# Shaping a minibinder against DinB

Our target was the damage-inducible protein DinB from an Ignavibacteriales bacterium.

Target sequence: MDLMIEHFSHLFKYNSWATERSAQSIRSTHKINPDAIRLLSHIISSQYVWLSRITGEKNEMVVWDNFTIEECFTLSVEATSKWINLLEEKNNEFLEKRFKYKNTKGDEFENSLKDIITHVLNHSTYHRAQIAQIIRLSGGIPVSTDYIVYQRELQR

Starting binder: MEEKKKIDEMSDEELLWEIALILRRFFVRGFKDGEEAEESLKYLEELAPEAYERLKDKNKKFKRYYKAILWLIKNIRKNLRKAKKKQ

Backbone model:
């Protein structure tokens, strides 16, 4: 049992819960806000982009940043499951492995898996905050995505 | 569960939404017991091929989306088998 691996898997579960609640907030308004759904789609497509960079598997999703809300629900579940599966039965040495990748401009970078996972999770939280603000400014009441709220729900 | 609509009466959007809701229950929310979970899996296995038949030629993206659905169903079956063995 590796505590850091377990914690990252737990954070992906949180991330899935939070992304679902962001989708609920978007869906709760009388009209789907196009900027909000685009940001939600970006959260999900980014998870596939990083999986592809780590696994070497082709990412066929990158071109579609205009998912429907239904697609967002299903694809978020798949992406989360694939991230958790990547970590299954791994240890801290796996988290320290470095992965080379290119951005869309062809520039080369290299990062540890630990830093990549941290980025994926933080990136998702950053954009969920933007979604919440869009919903608020549209007159809606966004559903909370705070990590501590997730933890309180688990204790019930 | 909400009342089930006959599959023939569902729009394409309703069909896809129902699939998404069942998947969310398996991976995020949970079921009250294994019987409800098995029942929901059987329903999901009826919905998924219908969605494929309606949508496979309407949207280039749909084949990738359907691949995601099938992959998730496979994982659901694996997890249910593991749960039964621990009984």
């Amino acid at each position: 049992m590796d505590l850091m691996i377990e914690h990252f898997s737990h954070l992906f579960k949180y991330n899935s819960w939070a992304t679902e609640r962001s989708a609920q907030s978007i869906r709760s308004t009388h009209k789907i806000n196009p900027d909000a759904i685009r940001l939600l789609s970006h959260i999900i497509s980014s998870q596939y982009v990083w999986l592809s960079r780590i696994t070497g598997e082709k990412n066929e999703m990158v071109v579609w940043d205009n998912f429907t809300i239904e697609e967002c629900f299903t694809l978020s579940v798949e992406a989360t499951s694939k991230w958790i599966n990547l970590l299954e039965e791994k240890n801290n040495e796996f988290l320290e492995k470095r992965f080379k990748y290119k951005n869309t401009k062809g520039d080369e970078f290299e990062n540890s898996l630990k830093d990549i996972i941290t980025h994926v999770l933080n990136h998702s939280t950053y954009h969920r905050a933007q979604i919440a603000q869009i919903i608020r400014l549209s007159g809606g009441i966004p559903v909370s995505t705070d990590y501590i709220v997730y933890q309180r729900e688990l204790q019930r | 569960m909400e009342e089930k609509k006959k599959i023939d009466e569902m729009s394409d959007e309703e069909l896809l939404w129902e699939i998404a809701l069942i998947l969310r229950r398996f991976f995020v929310r949970g079921f009250k017991d294994g019987e409800e979970a098995e029942e929901s899996l059987k329903y999901l296995e009826e919905l998924a091929p219908e969605a494929y038949e309606r949508l496979k030629d309407k949207n280039k993206k749909f084949k990738r989306y359907y691949k995601a659905i099938l992959w998730l169903i496979k994982n659901i079956r694996k997890n249910l088998r593991k749960a039964k063995k621990k009984q």

The structures and binding effects described here, however plausible, were computed rather than measured.

## The central contacts on helices 2 and 4

We began with Y65R, in the binder's helix 4, where Tyr65 lay against the target's Glu71, Thr74 and Leu75 and hydrogen-bonded to Thr74. With this mutation, we saw far looser predicted binding. The binder could no longer be placed reliably, perhaps because a flexible, charged side chain stood in poorly for a flat ring.

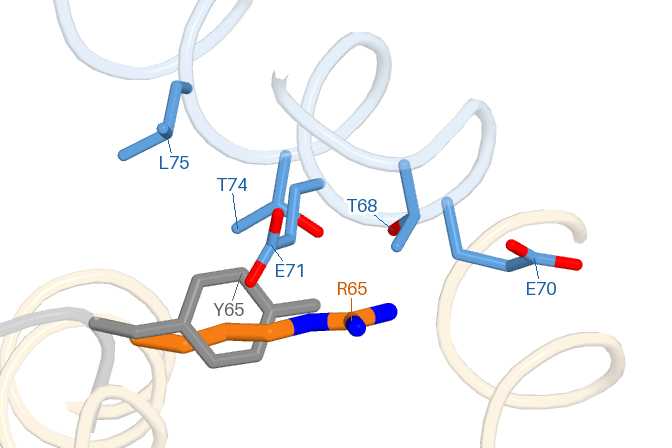
Y65R near target Glu71, Thr74 and Leu75, with the old side chain gray, the new one orange and target residues blue. These views use one predicted model apiece and draw its polar contacts as dashes; some don't hold up in repeat predictions, and the text doesn't count them.

Next came R24E, in helix 2, where Arg24 touched target Phe73 and formed a salt bridge with Glu20. This mutant's predicted binding was far stronger, and it became the best design so far. Glu24 kept both neighbors, while binder Trp17 gained target Ala23 and Ile69, and binder Glu13 reached Glu70. The helix may have settled better, but the contacts did not really explain why like charges beat a salt bridge.

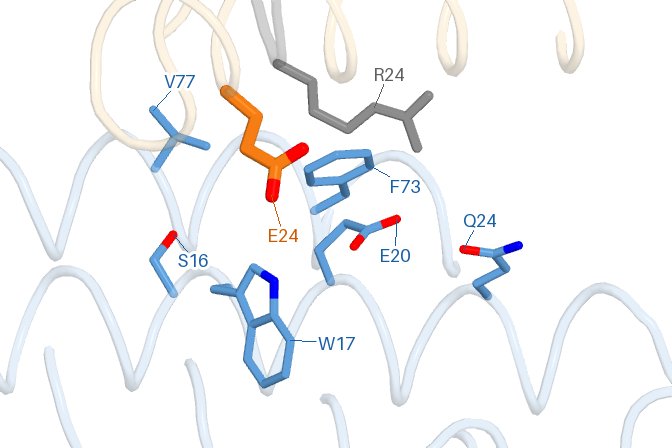
R24E beside target Glu20 and Phe73.

Y52K, K61R and W71F came together. Binder Tyr52 had no lasting contact, loop residue Lys61 touched target Trp64 and the Asn66 backbone, and Trp71 rested on Glu78, Ser81 and Lys82. Under these mutations, predicted affinity fell sharply. Arg61 paired with target Glu71, but Phe71 held none of tryptophan's contacts, suggesting that the smaller ring fell short.

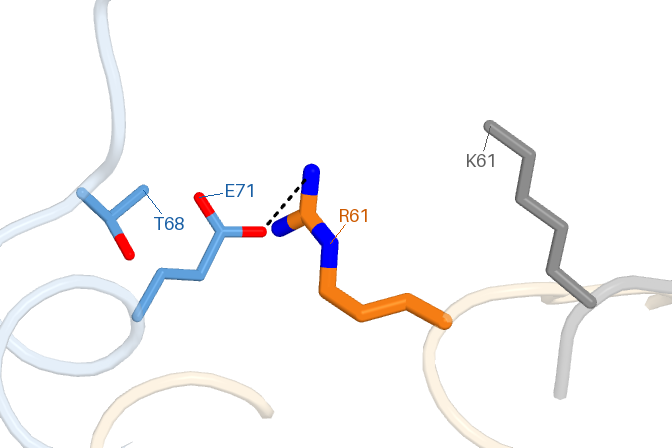
K61R near target Thr68 and Glu71, with the old binder laid onto the new pose.

L23I and W71L changed binder Leu23, which grazed target Thr74 and Val77, and that same Trp71. Set against the best design so far, the prediction came back far worse. No dependable pose emerged, and losing the broad indole ring was one possible cause.

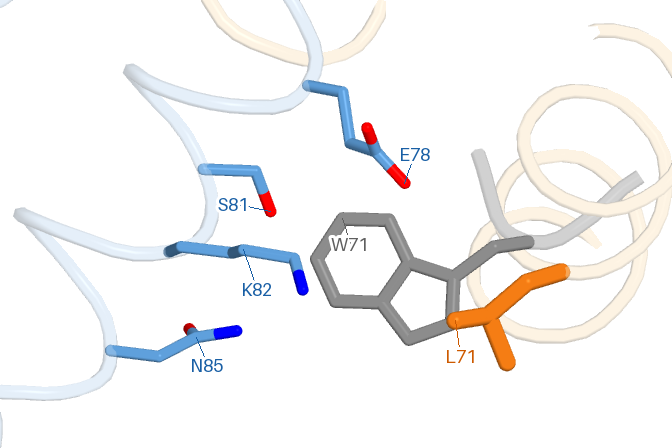
W71L facing target Glu78, Ser81 and Lys82.

R64G and L72R both fell in helix 4. Arg64 had touched target Met61 and paired with Glu78, while Leu72 sat against Val77 and Glu78. Predicted affinity appeared much lower. Gly64 made no lasting contact, Arg72 took over the salt bridge, and the binder shifted. Glycine may have loosened the helix, or leucine's packing may have been missed.

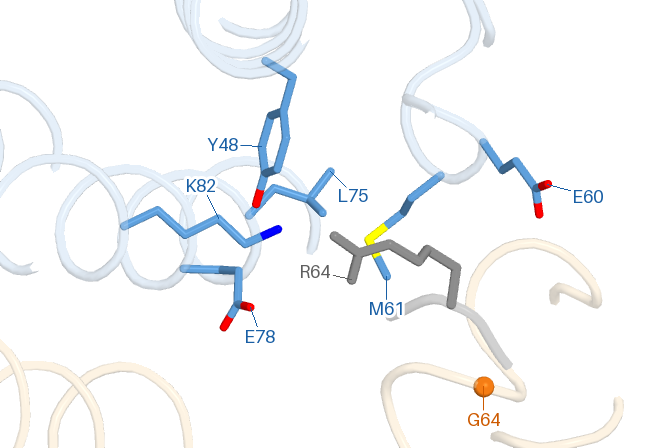
R64G near target Met61, Glu78 and Lys82.

Y65K replaced the binder's ring on target Glu71 and Thr74 with lysine. Per the model, binding moved steeply downward. The pose became uncertain, again suggesting that positive charge could not substitute for aromatic packing.

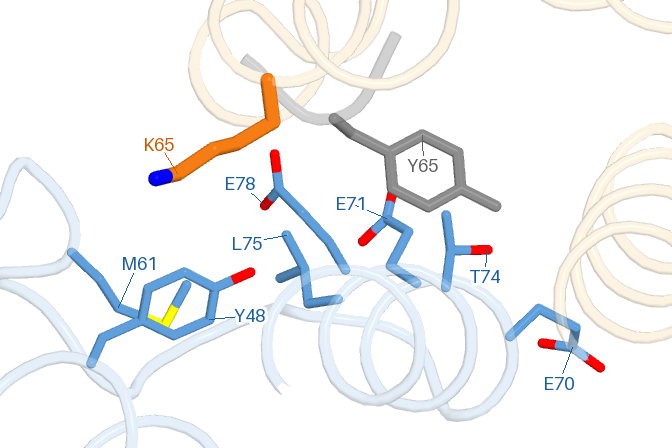
Y65K near target Glu71, Thr74 and Leu75.

K67E reversed the charge of binder Lys67, which had no regular partner on the target. With it, we saw far looser predicted binding. Glu67 found no partner either, and binder Ala20 and Phe27 lost target Thr74 and Ser81, respectively. Longer-range repulsion from the target's acidic residues was a possible reason.

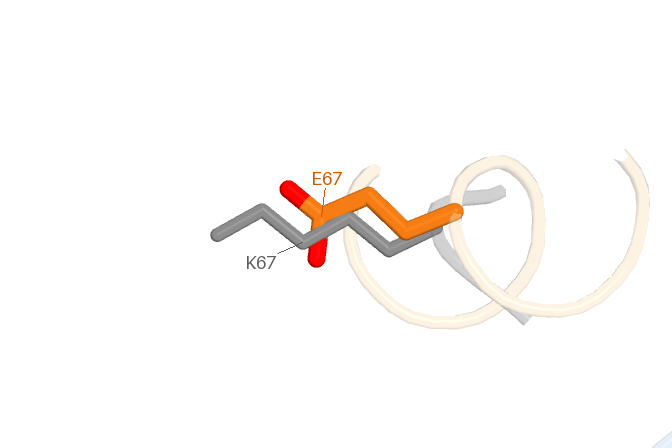
K67E, with no target residue close enough to be drawn.

E24R and L72I changed binder Glu24, on target Glu20 and Phe73, and Leu72, on Val77 and Glu78. This mutant's predicted binding was weaker than that of the best design so far. Arg24 regained its salt bridge but left Phe73, while Ile72 kept leucine's partners. That fitted the earlier preference for glutamate, though isoleucine could have contributed.

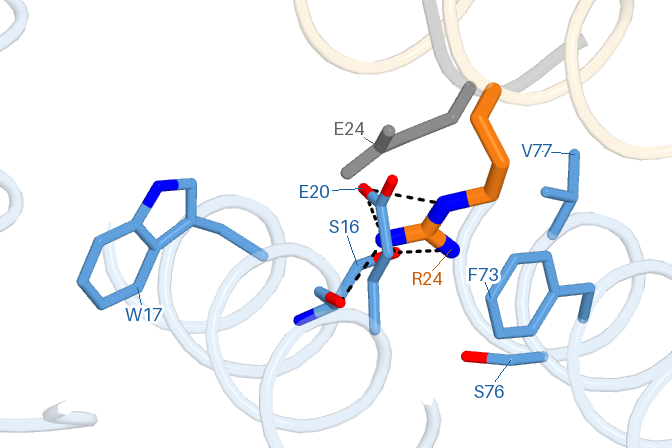
E24R beside target Glu20 and Phe73.

Then came L21F, F27W and R64A. Binder Leu21 had touched target Phe73, Phe27 had touched Val77 and Ser81, and Arg64 had held Met61 and Glu78. Under these mutations, computed affinity dropped a long way. With no reliable pose, we could not tell crowding on helix 2 from the loss of arginine's salt bridge.

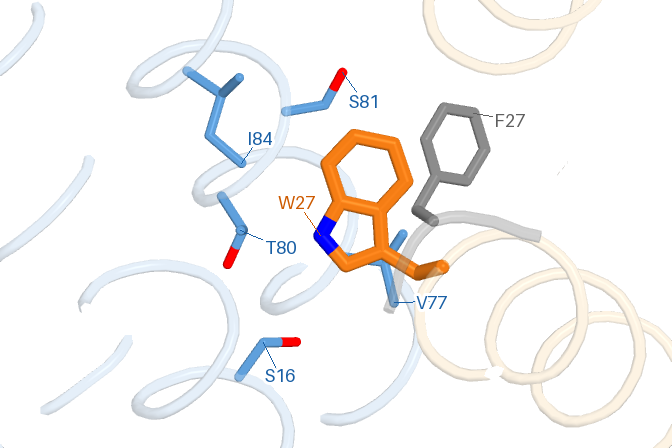
F27W near target Val77, Thr80 and Ser81.

F27W also appeared with L16F, at a binder leucine that lay on target Glu70. The prediction came back about level, so neither was kept. Both new rings preserved the old contacts, and Trp27 added a hydrogen bond to target Ser81. Tryptophan seemed tolerable here, casting suspicion on L21F or R64A in the previous mutant.

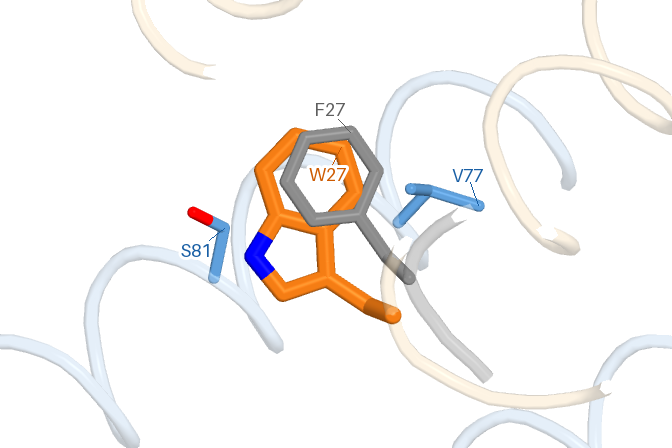
F27W beside target Val77 and Ser81.

L23S and Y65R altered the binder's light touch on target Thr74 and Val77, and its ring on Glu71 and Thr74. Predicted affinity appeared lower. Ser23 only brushed Val77, while Arg65 formed salt bridges with target Asp65 and Glu71 and leaned on Phe67 and Leu75. Those charge pairs apparently did not repay the loss of tyrosine and leucine.

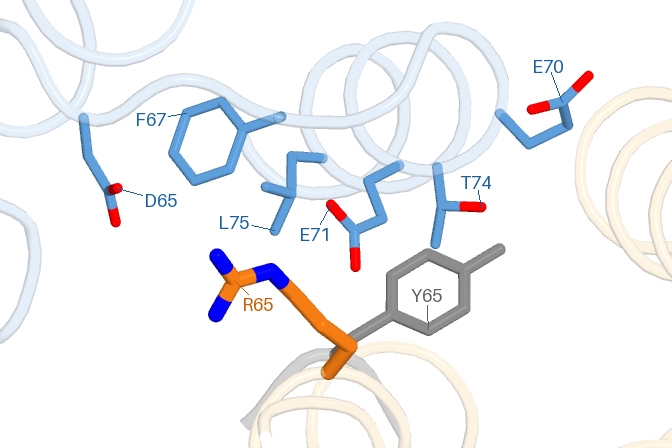
Y65R among target Asp65, Phe67, Glu71 and Leu75.

## The binder's loop and the rim of the interface

L16A shortened the binder residue on target Glu70, and K61R changed the loop lysine that met Trp64 and Asn66. Per the model, binding moved upward, and both joined R24E in the best design so far. Ala16 still reached Glu70, Arg61 lay against target Asn66 and Phe67, and binder Lys67 now paired with target Glu60. A better-seated loop may have helped, but neither mutation was tested alone.

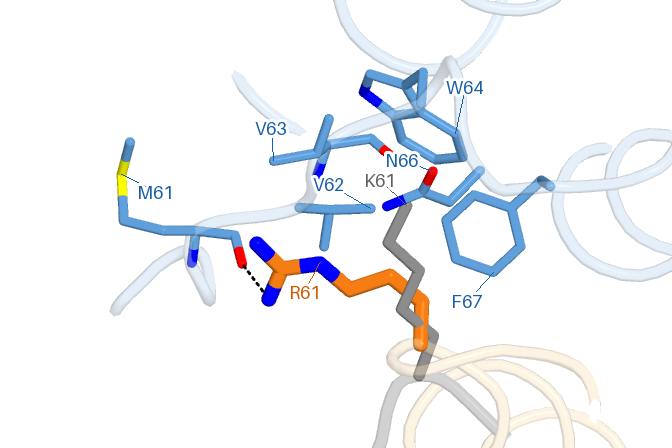
K61R near target Trp64, Asn66 and Phe67.

From there came R61W, R64K and Y65R. Binder Arg61 had touched target Asn66 and Phe67, Arg64 had paired with Glu60 and Glu78, and Tyr65 had covered Glu71 and Thr74. With these mutations, we saw far looser predicted binding. The binder moved, putting Trp61 on target Met61 and Leu75, Lys64 with Glu60, and Arg65 with Glu78. Replacing neighboring anchors together probably unseated this region.

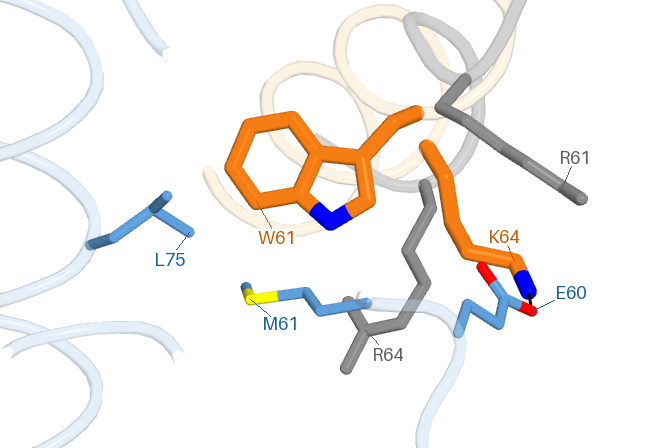
R61W and R64K near target Glu60, Met61 and Leu75, with the old binder laid onto the new pose.

E14L and K67R changed binder Glu14, which skimmed target Arg27, and Lys67, the partner of Glu60. This mutant's predicted binding was far weaker. Arg67 kept the salt bridge, Leu14 made no lasting contact, and binder Glu13, Leu21 and Phe27 lost some packing. Removing an acid near Arg27 may have loosened helix 2, though K67R could not be excluded.

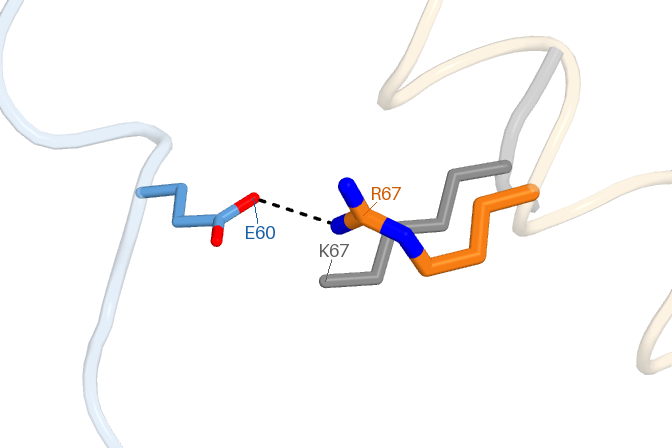
K67R beside target Glu60.

V28Y and W71L replaced binder Val28, on target Lys13 and Ser16, and Trp71, on Glu78, Ser81 and Lys82. Under this pair, expected affinity went down sharply. Tyr28 hydrogen-bonded to Ser16 and also reached target Thr80, Ser81 and Ile84, but Leu71 lost its hold and the pose shifted. Either the lost indole or the added bulk could have been responsible.

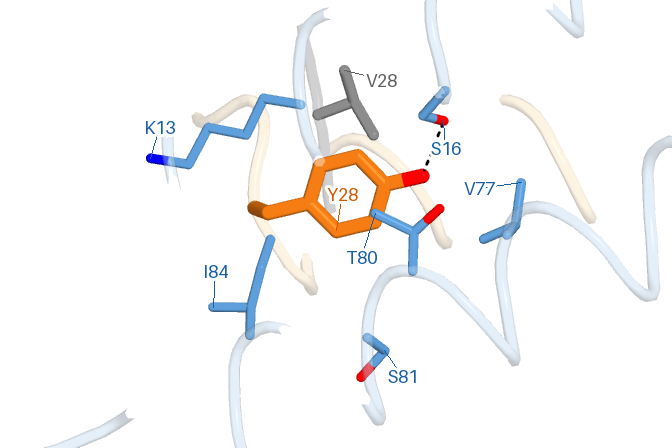
V28Y among target Lys13, Ser16, Thr80 and Ile84.

E14D, N75E and K82R lay at opposite ends of the interface. Binder Glu14 only just met target Arg27, and Asn75 and Lys82 in helix 4 had no consistent partners. The prediction came back better, and all three were carried forward. Asp14 formed a salt bridge with target Arg27, Glu75 hydrogen-bonded to Asn85, and Arg82 paired with Glu88. Together they plausibly secured the rim, though their separate shares were unknown.

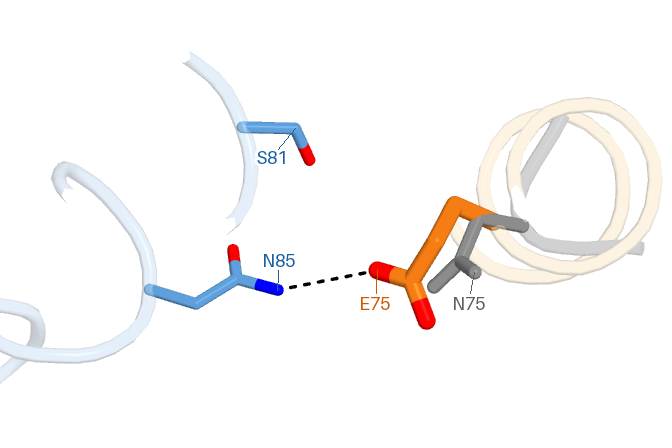
N75E near target Ser81 and Asn85.

K60P replaced a lysine in the binder's loop that made no sustained target contact. Predicted affinity seemed about the same, and the mutation was not kept. Pro60 also stayed clear of the target, and the loop apparently accepted its stiffer backbone.

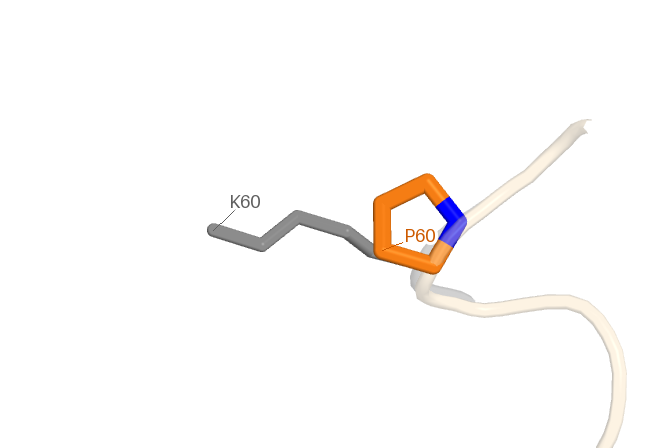
K60P, with no target residue near enough to be drawn.

## The interface as a whole

The best design overall carried E14D, L16A, R24E, K61R, N75E and K82R. Its interface was confidently modelled, and its predicted binding was far better than the starting binder's.

Final sequence: MEEKKKIDEMSDEDLAWEIALILERFFVRGFKDGEEAEESLKYLEELAPEAYERLKDKNKRFKRYYKAILWLIKEIRKNLRRAKKKQ

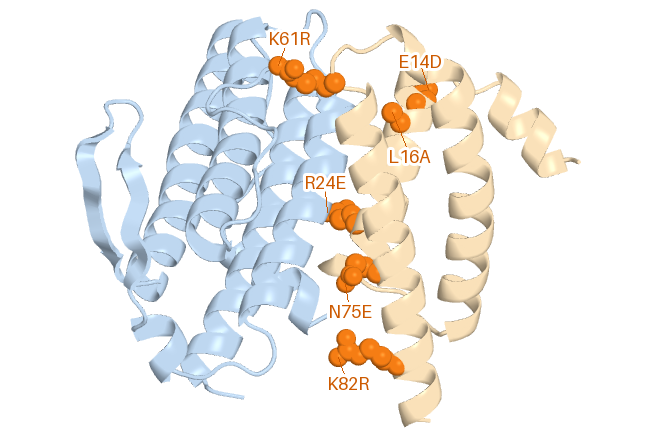
The final complex, with the target pale blue, the binder pale orange and side chains that differ from the start as orange spheres.

So what did this target want? On binder helix 2, the predictions favored a hydrophobic face, with Trp17, Ala20 and Leu21 around target Phe73 and an aromatic residue at 27 on Val77 and Ser81. Alanine sufficed at 16, and glutamate beat arginine at 24 despite the target's nearby Glu20.

On helix 4, they favored Tyr65 over target Glu71 and Thr74, Trp71 across Glu78, Ser81 and Lys82, and Leu72 on Val77. Tyrosine's ring probably mattered more than its hydrogen bond, which the final design lacked. Around this core, the favored binder had positive side chains at 61, 64, 67 and 82 facing target acids, and acidic ones at 14 and 75 facing Arg27 and Asn85, although most were tested only in combination.

The predictions argued against an acid at binder position 67 or a basic residue at 65. Every mutant that shrank Trp71 or replaced Arg64 also fared far worse, always alongside other mutations. Overall, they favored adding polar contacts at the rim while keeping the aromatic core intact.